# An antibody against a CRM domain-containing protein, change by change

The surface this antibody covers is a composite one. It takes in the target's N-terminal tail and the start of the helix that follows, one face of a second helix, an adjoining strand, and loops near the C-terminus. Greasy side chains sit among charged ones, lysines and acids both. The target is a CRM domain-containing protein from Betaproteobacteria, and the binder is an antibody Fv, a heavy-chain and a light-chain variable domain. Structures and outcomes alike are computed: the verdicts on binding reflect how good each interface is predicted to be, and no experiment stands behind them.

Target sequence: MMLNNKQIKALKAEAHHLKTTVSIGSKGITNQVISEITNTINFHELIKIQIQSDTKEDRLKIAKEICQATESEFVQLIGKQAVIFKRKDEESKFSI

Starting binder, heavy-chain then light-chain: VH: DVQLQESGPSLVKPSQTLSLTCSVTGDSVSRRTYSWIRKFPGNRLEYMGYVDYSGSTYYNPSLKSRISITRDTSKNQYYLDLNSVTTEDTATYYCANSNLDYWGQGTLVTVSA VL: DIVLTQSPATLSVTPGNSVSLSCRASQSVEVWLHWYQQKSHESPRLLIKYIDVLMSGIPSRFSGSGSGTDFTLSINSVETEDFGMYFCQQGAEDPPTFGGGTKLEIK

Predicted starting complex, target first:
Amino acid sequence: MMLNNKQIKALKAEAHHLKTTVSIGSKGITNQVISEITNTINFHELIKIQIQSDTKEDRLKIAKEICQATESEFVQLIGKQAVIFKRKDEESKFSI
Amino acid sequence: DVQLQESGPSLVKPSQTLSLTCSVTGDSVSRRTYSWIRKFPGNRLEYMGYVDYSGSTYYNPSLKSRISITRDTSKNQYYLDLNSVTTEDTATYYCANSNLDYWGQGTLVTVSA
Amino acid sequence: DIVLTQSPATLSVTPGNSVSLSCRASQSVEVWLHWYQQKSHESPRLLIKYIDVLMSGIPSRFSGSGSGTDFTLSINSVETEDFGMYFCQQGAEDPPTFGGGTKLEIK
């Protein structure tokens, strides 16, 4: 589900308080990393991940690949921290 | 499977109010944001506005106070009212979900004397 | 409002050849640039979101690229089913806006 501007702004505001839950190290995107992110986002819905790649271009590419693999939506990338969102079908903490 | 269908008149006279209905199946208008978009002759698309899950609305400033988007959650429908139409409002009108990946088939509305 | 300028307005191509469609934004739209296809007598269909993320069910011959203000939709080996209108759309600022479209037609 693609987010509209109002949804993105609301999620950015919520993300301000978040701590990094998953880090992507020098090994990059692995099946194990995708499984960890999938479990984490399915539980928390909105998560912040750290991506250790050297350039912003590569970090953005990695964030989009993660979103595609986990069926989540991109919210923002600031520095090495990416915020992604996946709303639960039931018992969601988010009204969007 | 979300489906959206527009209904309403195909001909409206200048100065009247254009009123359209979007019927939604496979989802609830009380859970999602739903939009109106129009396509003018010559293929120009214009985002008109939305009604969100709480009933709050957004309207394109280009339409100012002429536009109203409302909903009826018991019928699972939402509506477009466009006041004081002119021939410049002739367009194909689409309803769509908030992320614009499900669209109705569109309905052509002609504004003519 | 953010203006999206698409070029060319019309692009004639022989099936089997590849094409690129341009979309330029009046200011940065970051990743919030999307591409739609609209065939004759059909509703718009979302092809690509966030510059380069291909929607499920869209053939891999479609791809997106670009950043900031300059974006490209590429179709590798055009098929007859691909003819129609293509629009870019930005969601970075309200109101969302669309480009003027590129008509892809048979040469």

Antibody residues are numbered sequentially along each chain. In the starting model, the heavy-chain lies over the target's tail, the first helix and the C-terminal loops. Its D52 forms a salt bridge with target K6, Y50 rests on the same lysine, Y53 touches S95, and N99 in CDR-H3 meets M1 and M2. The light-chain covers the second helix and the strand. Its W32 sits against I8, F74 and V75, while K49 pairs with E73 and D52 with K64. Each trial below alters the baseline, meaning the best design so far.

## Trial 1: heavy-chain N99R

Adding heavy-chain N99R to the binder should make binding weaker, so the baseline stays as it was. Position 99 is in CDR-H3, where the asparagine lies against target M1 and M2. The arginine that replaces it has no reliably modelled position, and those contacts can no longer be counted on. A likely reason is that a long, charged side chain finds little to pair with beside two methionines.

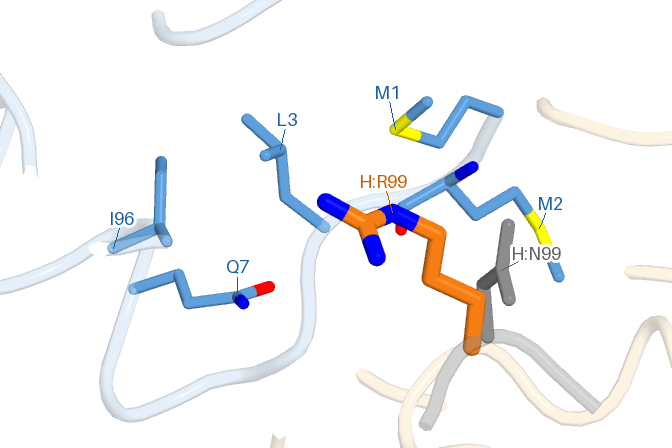
Heavy-chain N99R, with the old side chain in gray, the new one in orange and target residues M1, M2, L3, Q7 and I96 in blue. Each close-up shows one of several predicted models, with close polar atoms joined by dashes; the text follows the consensus of the predictions, so the two can differ.

## Trial 2: heavy-chain Y53I/N99A with light-chain A92S

With heavy-chain Y53I/N99A and light-chain A92S in place, predicted binding rises by a large margin, and all three changes enter the baseline. In CDR-H2, I53 now touches target I96 where Y53 touched S95. In CDR-H3, A99 rests on M2 and L3. Light-chain position 92, in CDR-L3, only grazes N5 before and after. Elsewhere, heavy-chain R31 gains a salt bridge with D89, and R32 and N97 both reach M1. Small, nonpolar A99 plausibly suits this greasy patch, but the trial cannot divide the credit among the three changes.

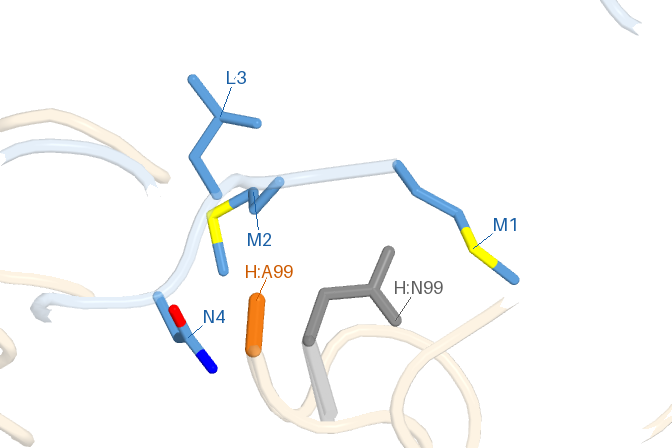
Heavy-chain N99A from this trial, drawn with target residues M1, M2, L3 and N4.

## Trial 3: heavy-chain R32Q

When binding to the target is assessed for the heavy-chain R32Q variant, it is predicted to bind about as strongly as the baseline, which is kept. R32, in CDR-H1, lies against target M1, and Q32 does the same. Heavy-chain N97 loses its own contact with M1, at no evident cost. The positive charge at position 32 is probably not essential, since an uncharged side chain fills the same role.

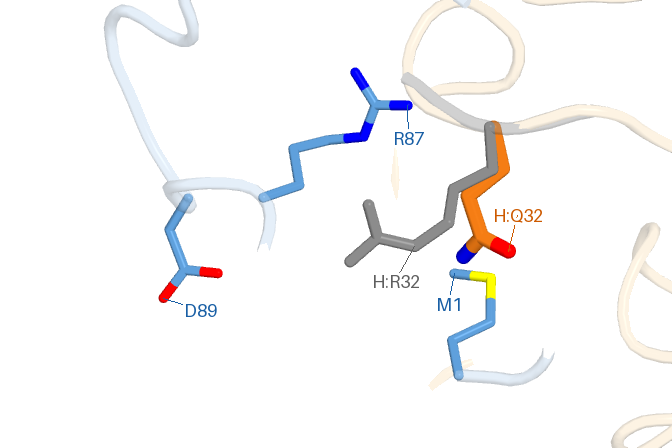
Heavy-chain R32Q, drawn with target residues M1, R87 and D89.

## Trial 4: light-chain S92A

Judged against the baseline, light-chain S92A is predicted to confer no real change in binding, and it is not carried forward. It restores the starting residue in CDR-L3. Serine and alanine alike come no more than marginally near target N5, so the side chain here probably matters little. The modelled salt bridge between heavy-chain R31 and target D89 also disappears, without shifting the overall prediction.

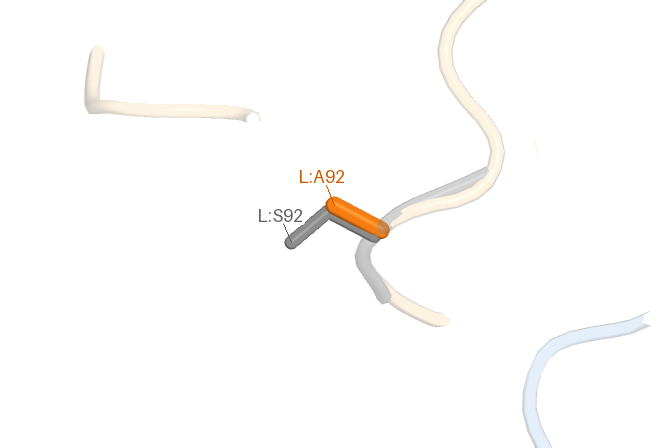
Light-chain S92A, with no target residue close enough to be drawn.

## Trial 5: heavy-chain N97G

Heavy-chain N97G likely favors complex formation, according to the prediction, and it joins the baseline. N97, in CDR-H3, touches target M1; G97 has no side chain to do so and makes no steady contact. Its neighbor S98 instead gains a hydrogen bond from its side chain to the backbone of M2. That new polar contact may outweigh the one given up, though this is an inference from the model.

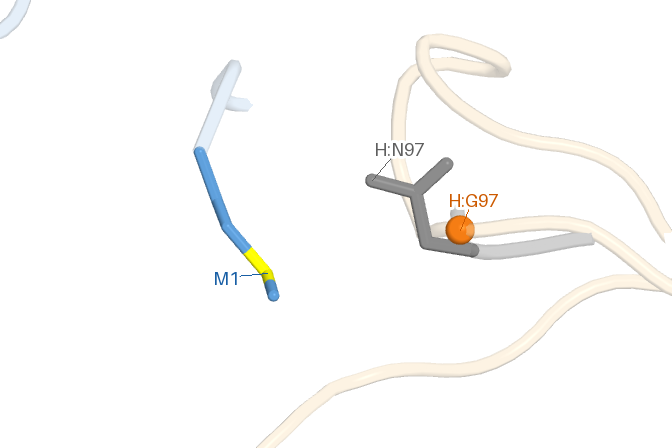
Heavy-chain N97G, drawn with target residue M1.

## Trial 6: light-chain D52R

Adding light-chain D52R to the binder should make binding much weaker, and the baseline stands. D52, in CDR-L2, forms a salt bridge with target K64. R52 cannot be placed with confidence. The probable cause is charge: the change swaps an attractive partner for K64 for one that repels it.

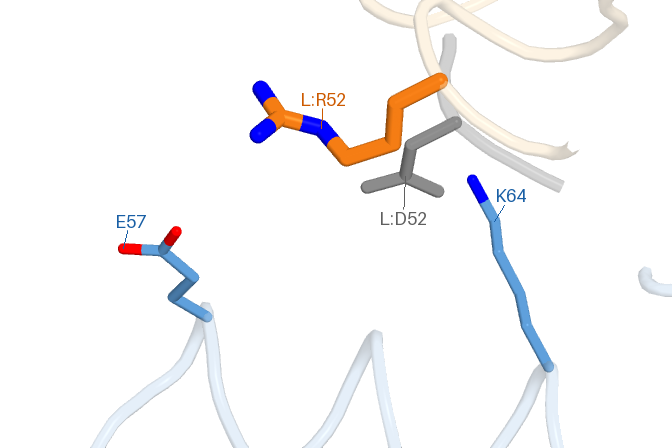
Light-chain D52R, drawn with target residues E57 and K64.

## Trial 7: heavy-chain T33I

With heavy-chain T33I in place, predicted binding stays about level, so the baseline keeps its threonine. T33, in CDR-H1, makes only slight contact with target N4 and Q7, whereas I33 settles properly against Q7. The larger nonpolar side chain gains contact, but apparently not of a kind that improves the interface as a whole.

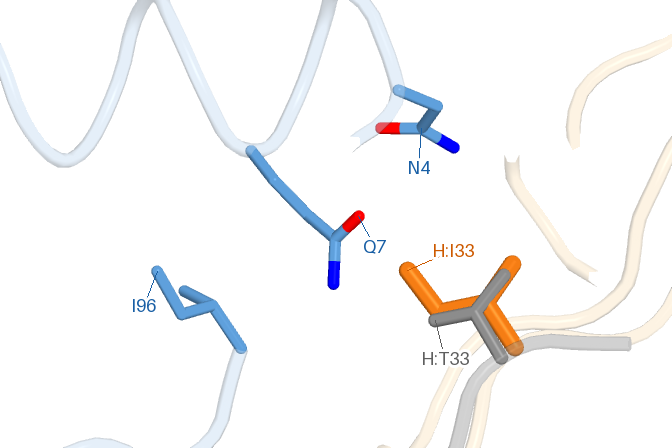
Heavy-chain T33I, drawn with target residues N4, Q7 and I96.

## Trial 8: heavy-chain D101N with light-chain D52W/S92N

Assessed for binding to the target, the variant with heavy-chain D101N and light-chain D52W/S92N is predicted to bind far less strongly than the baseline, which is retained. Light-chain W52 lies over target L60 and K64 but gives up the salt bridge with K64. In CDR-H3, D101 had bonded to the backbone of M2 and rested on that residue; N101 merely brushes M1. Light-chain N92 stays at the margin near N5. New hydrogen bonds from light-chain K49 and Y50 to the backbones of M1 and L3 do not make up the difference. Losing two acidic side chains and their polar contacts is the likeliest explanation, but their effects are not separated.

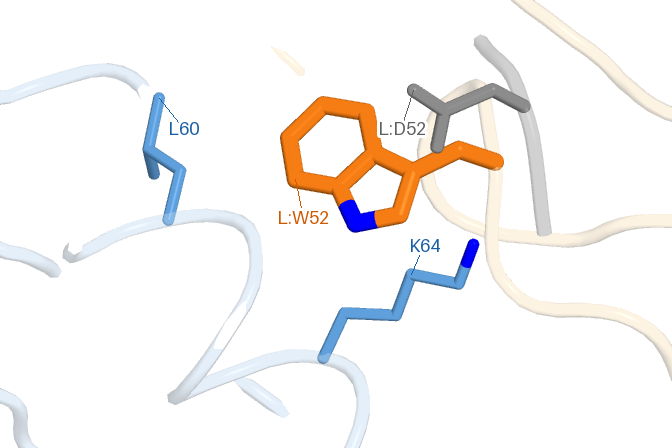
Light-chain D52W from this trial, drawn with target residues L60 and K64.

## Trial 9: heavy-chain T33P

Judged against the baseline, heavy-chain T33P is predicted to confer improved binding to the target, and it is carried forward. P33 rests on target Q7, as I33 did in the earlier trial, so that contact alone does not account for the gain. What differs is nearby: heavy-chain Y50 now also touches N4, and the S98 side chain bonds to N4 rather than to the backbone of M2. These shifts around N4 may be what helps.

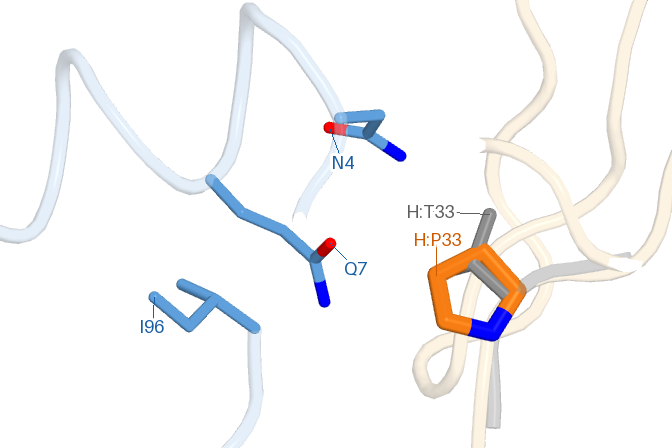
Heavy-chain T33P, drawn with target residues N4, Q7 and I96.

## Trial 10: light-chain S92Y

Light-chain S92Y likely leaves complex formation unaffected, and the baseline keeps S92. Even a large aromatic side chain at this CDR-L3 position gets only marginally close to target N5. The site probably lies too far out on the rim for size to matter.

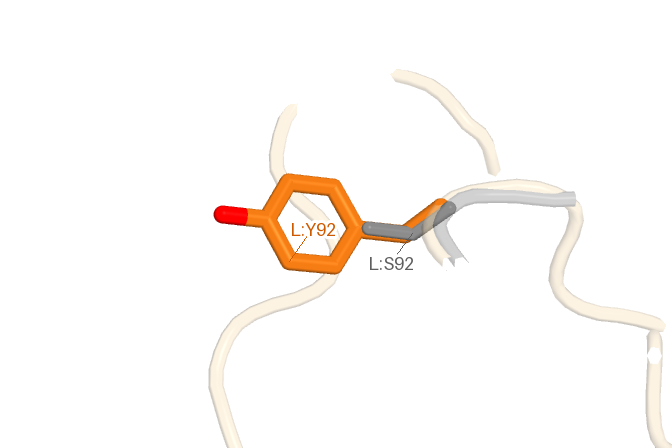
Light-chain S92Y, with no target residue close enough to be drawn.

## Trial 11: heavy-chain R32K/S54N/S98D

Adding heavy-chain R32K/S54N/S98D to the binder should make binding weaker, and none of the three is kept. K32 holds the contact with target M1, and N54, in CDR-H2, gains a hydrogen bond to the backbone of S95. D98, however, loses the S98 contacts with N4 and sits against M1, while heavy-chain Y50 lets go of N4 too. An acid against a methionine is a poor match, which makes S98D a suspect, though an untested one on its own.

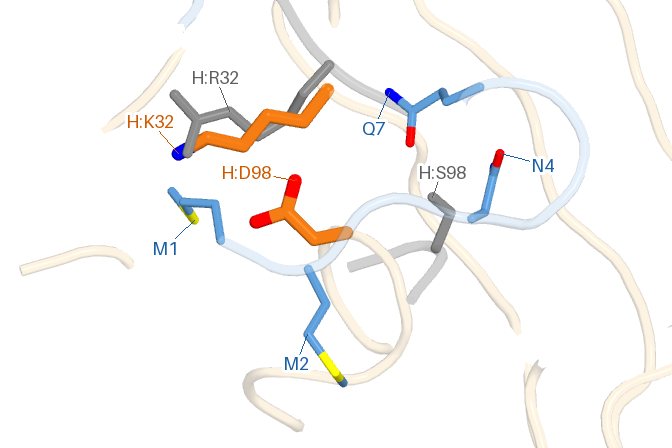
Heavy-chain S98D and R32K from this trial, drawn with target residues M1, M2, N4 and Q7.

## Trial 12: heavy-chain Y50A with light-chain L54Y/S92P

With heavy-chain Y50A and light-chain L54Y/S92P in place, predicted binding falls, and the baseline is unchanged. Y50, in CDR-H2, covers target N4 and K6; A50 makes no steady contact. Light-chain Y54 skims Q68 just as L54 did, and P92 remains peripheral, near N5 and K9. The backbones of light-chain G91 and E93 gain hydrogen bonds to N5, yet the prediction still drops. Loss of the large aromatic side chain is the likeliest cause, although the three changes were made together.

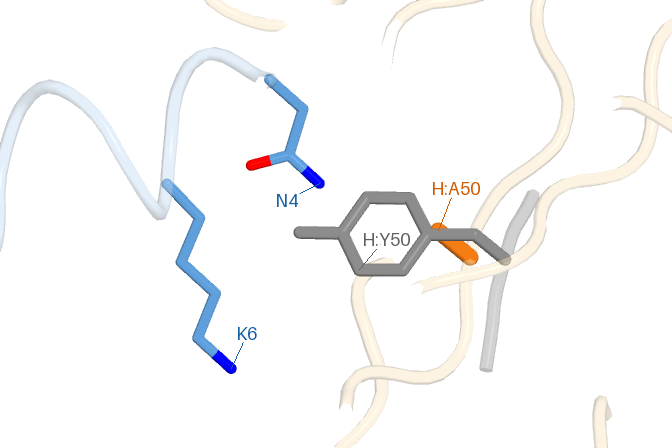
Heavy-chain Y50A from this trial, drawn with target residues N4 and K6.

## Trial 13: heavy-chain R31Y/Y50K/D101E

When its binding to the target is assessed, the heavy-chain R31Y/Y50K/D101E variant is predicted to bind less strongly than the baseline, which stays. Y31 trades the salt bridge with target D89 for contacts with D89 and E90, and heavy-chain R32 picks up a salt bridge with D89 instead. E101 keeps the contacts of D101 with M2. K50 still touches N4 but no longer K6, and like charge between the two lysines may be to blame. The trial does not isolate that effect.

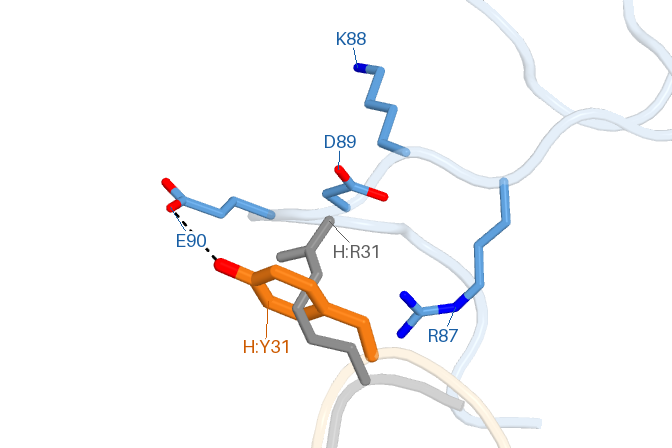
Heavy-chain R31Y from this trial, drawn with target residues R87, K88, D89 and E90.

## Trial 14: heavy-chain R31K with light-chain E93L/D94Y

Judged against the baseline, heavy-chain R31K with light-chain E93L/D94Y is predicted to confer no clear change in binding, and the baseline is kept. K31 retains the hydrogen bond to the backbone of target D89 and moves its salt bridge to E90. In CDR-L3, L93 stays marginal, as E93 was, while Y94 reaches K6. Against that, heavy-chain D52 loses its salt bridge with K6, and P33 its contact with Q7. Gains and losses may roughly cancel.

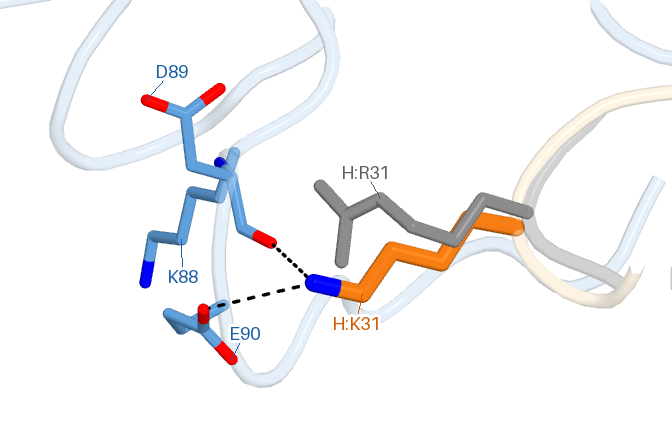
Heavy-chain R31K from this trial, drawn with target residues K88, D89 and E90.

## Trial 15: heavy-chain I53Y

Heavy-chain I53Y likely leaves complex formation unaffected, and I53 remains. The change restores the starting tyrosine in CDR-H2. Y53 touches target S95 and I96, as I53 does, and adds a hydrogen bond to the backbone of S95. Heavy-chain R31 now lies near the like-charged R87, which may offset that bond.

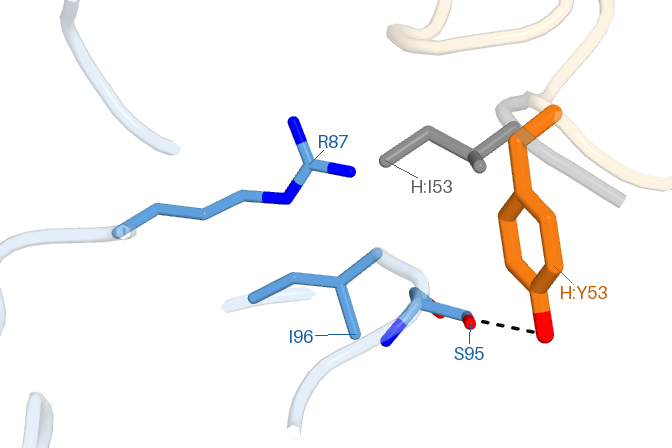
Heavy-chain I53Y, drawn with target residues R87, S95 and I96.

## The final design

The best design is the one reached with T33P. It carries heavy-chain T33P, Y53I, N97G and N99A and light-chain A92S, and its binding is predicted to be far better than that of the start.

Final binder, heavy-chain then light-chain: VH: DVQLQESGPSLVKPSQTLSLTCSVTGDSVSRRPYSWIRKFPGNRLEYMGYVDISGSTYYNPSLKSRISITRDTSKNQYYLDLNSVTTEDTATYYCAGSALDYWGQGTLVTVSA VL: DIVLTQSPATLSVTPGNSVSLSCRASQSVEVWLHWYQQKSHESPRLLIKYIDVLMSGIPSRFSGSGSGTDFTLSINSVETEDFGMYFCQQGSEDPPTFGGGTKLEIK

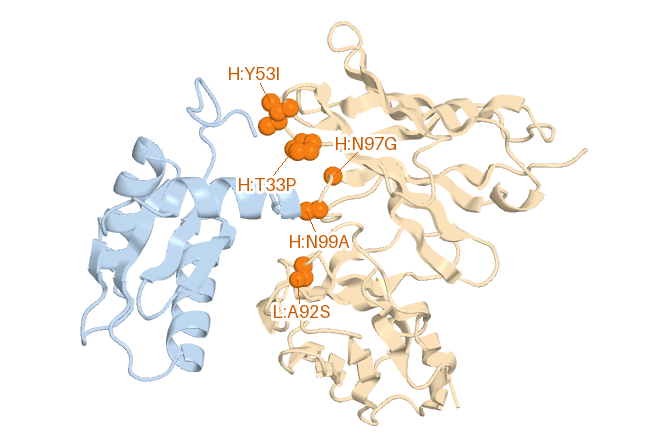
The whole final complex, with the target in pale blue, the binder in pale orange and the side chains that differ from the start as orange spheres.

## What this target wants from a binder

The predictions favor an acid at light-chain position 52, facing target K64. Arginine there does great predicted harm on its own, and tryptophan appears in a trial that fares just as badly. Heavy-chain D101, bonded to the backbone of M2, also looks worth keeping, though its changes were never tested alone.

Against the target's N-terminal methionines, the predictions favor small residues in CDR-H3: glycine at heavy-chain position 97 and probably alanine at 99, where arginine is disfavored. Alanine's share of its large joint gain is uncertain, but restoring the starting residue at either partner position later changes little. Serine at 98 seems preferable to aspartate, again without a clean test.

At heavy-chain position 50, a large aromatic side chain over N4 and K6 looks best, since alanine and lysine both appear in weaker combinations. Proline at 33 helps where isoleucine does not, and contact with Q7 alone cannot explain why.

Other positions are forgiving. Heavy-chain 32 accepts glutamine, and 53 takes isoleucine or tyrosine. Light-chain 92 tolerates serine, alanine or tyrosine, so it offers little to gain. Above all, the predictions advise against putting positive charge beside the target's lysines or its greasy tail.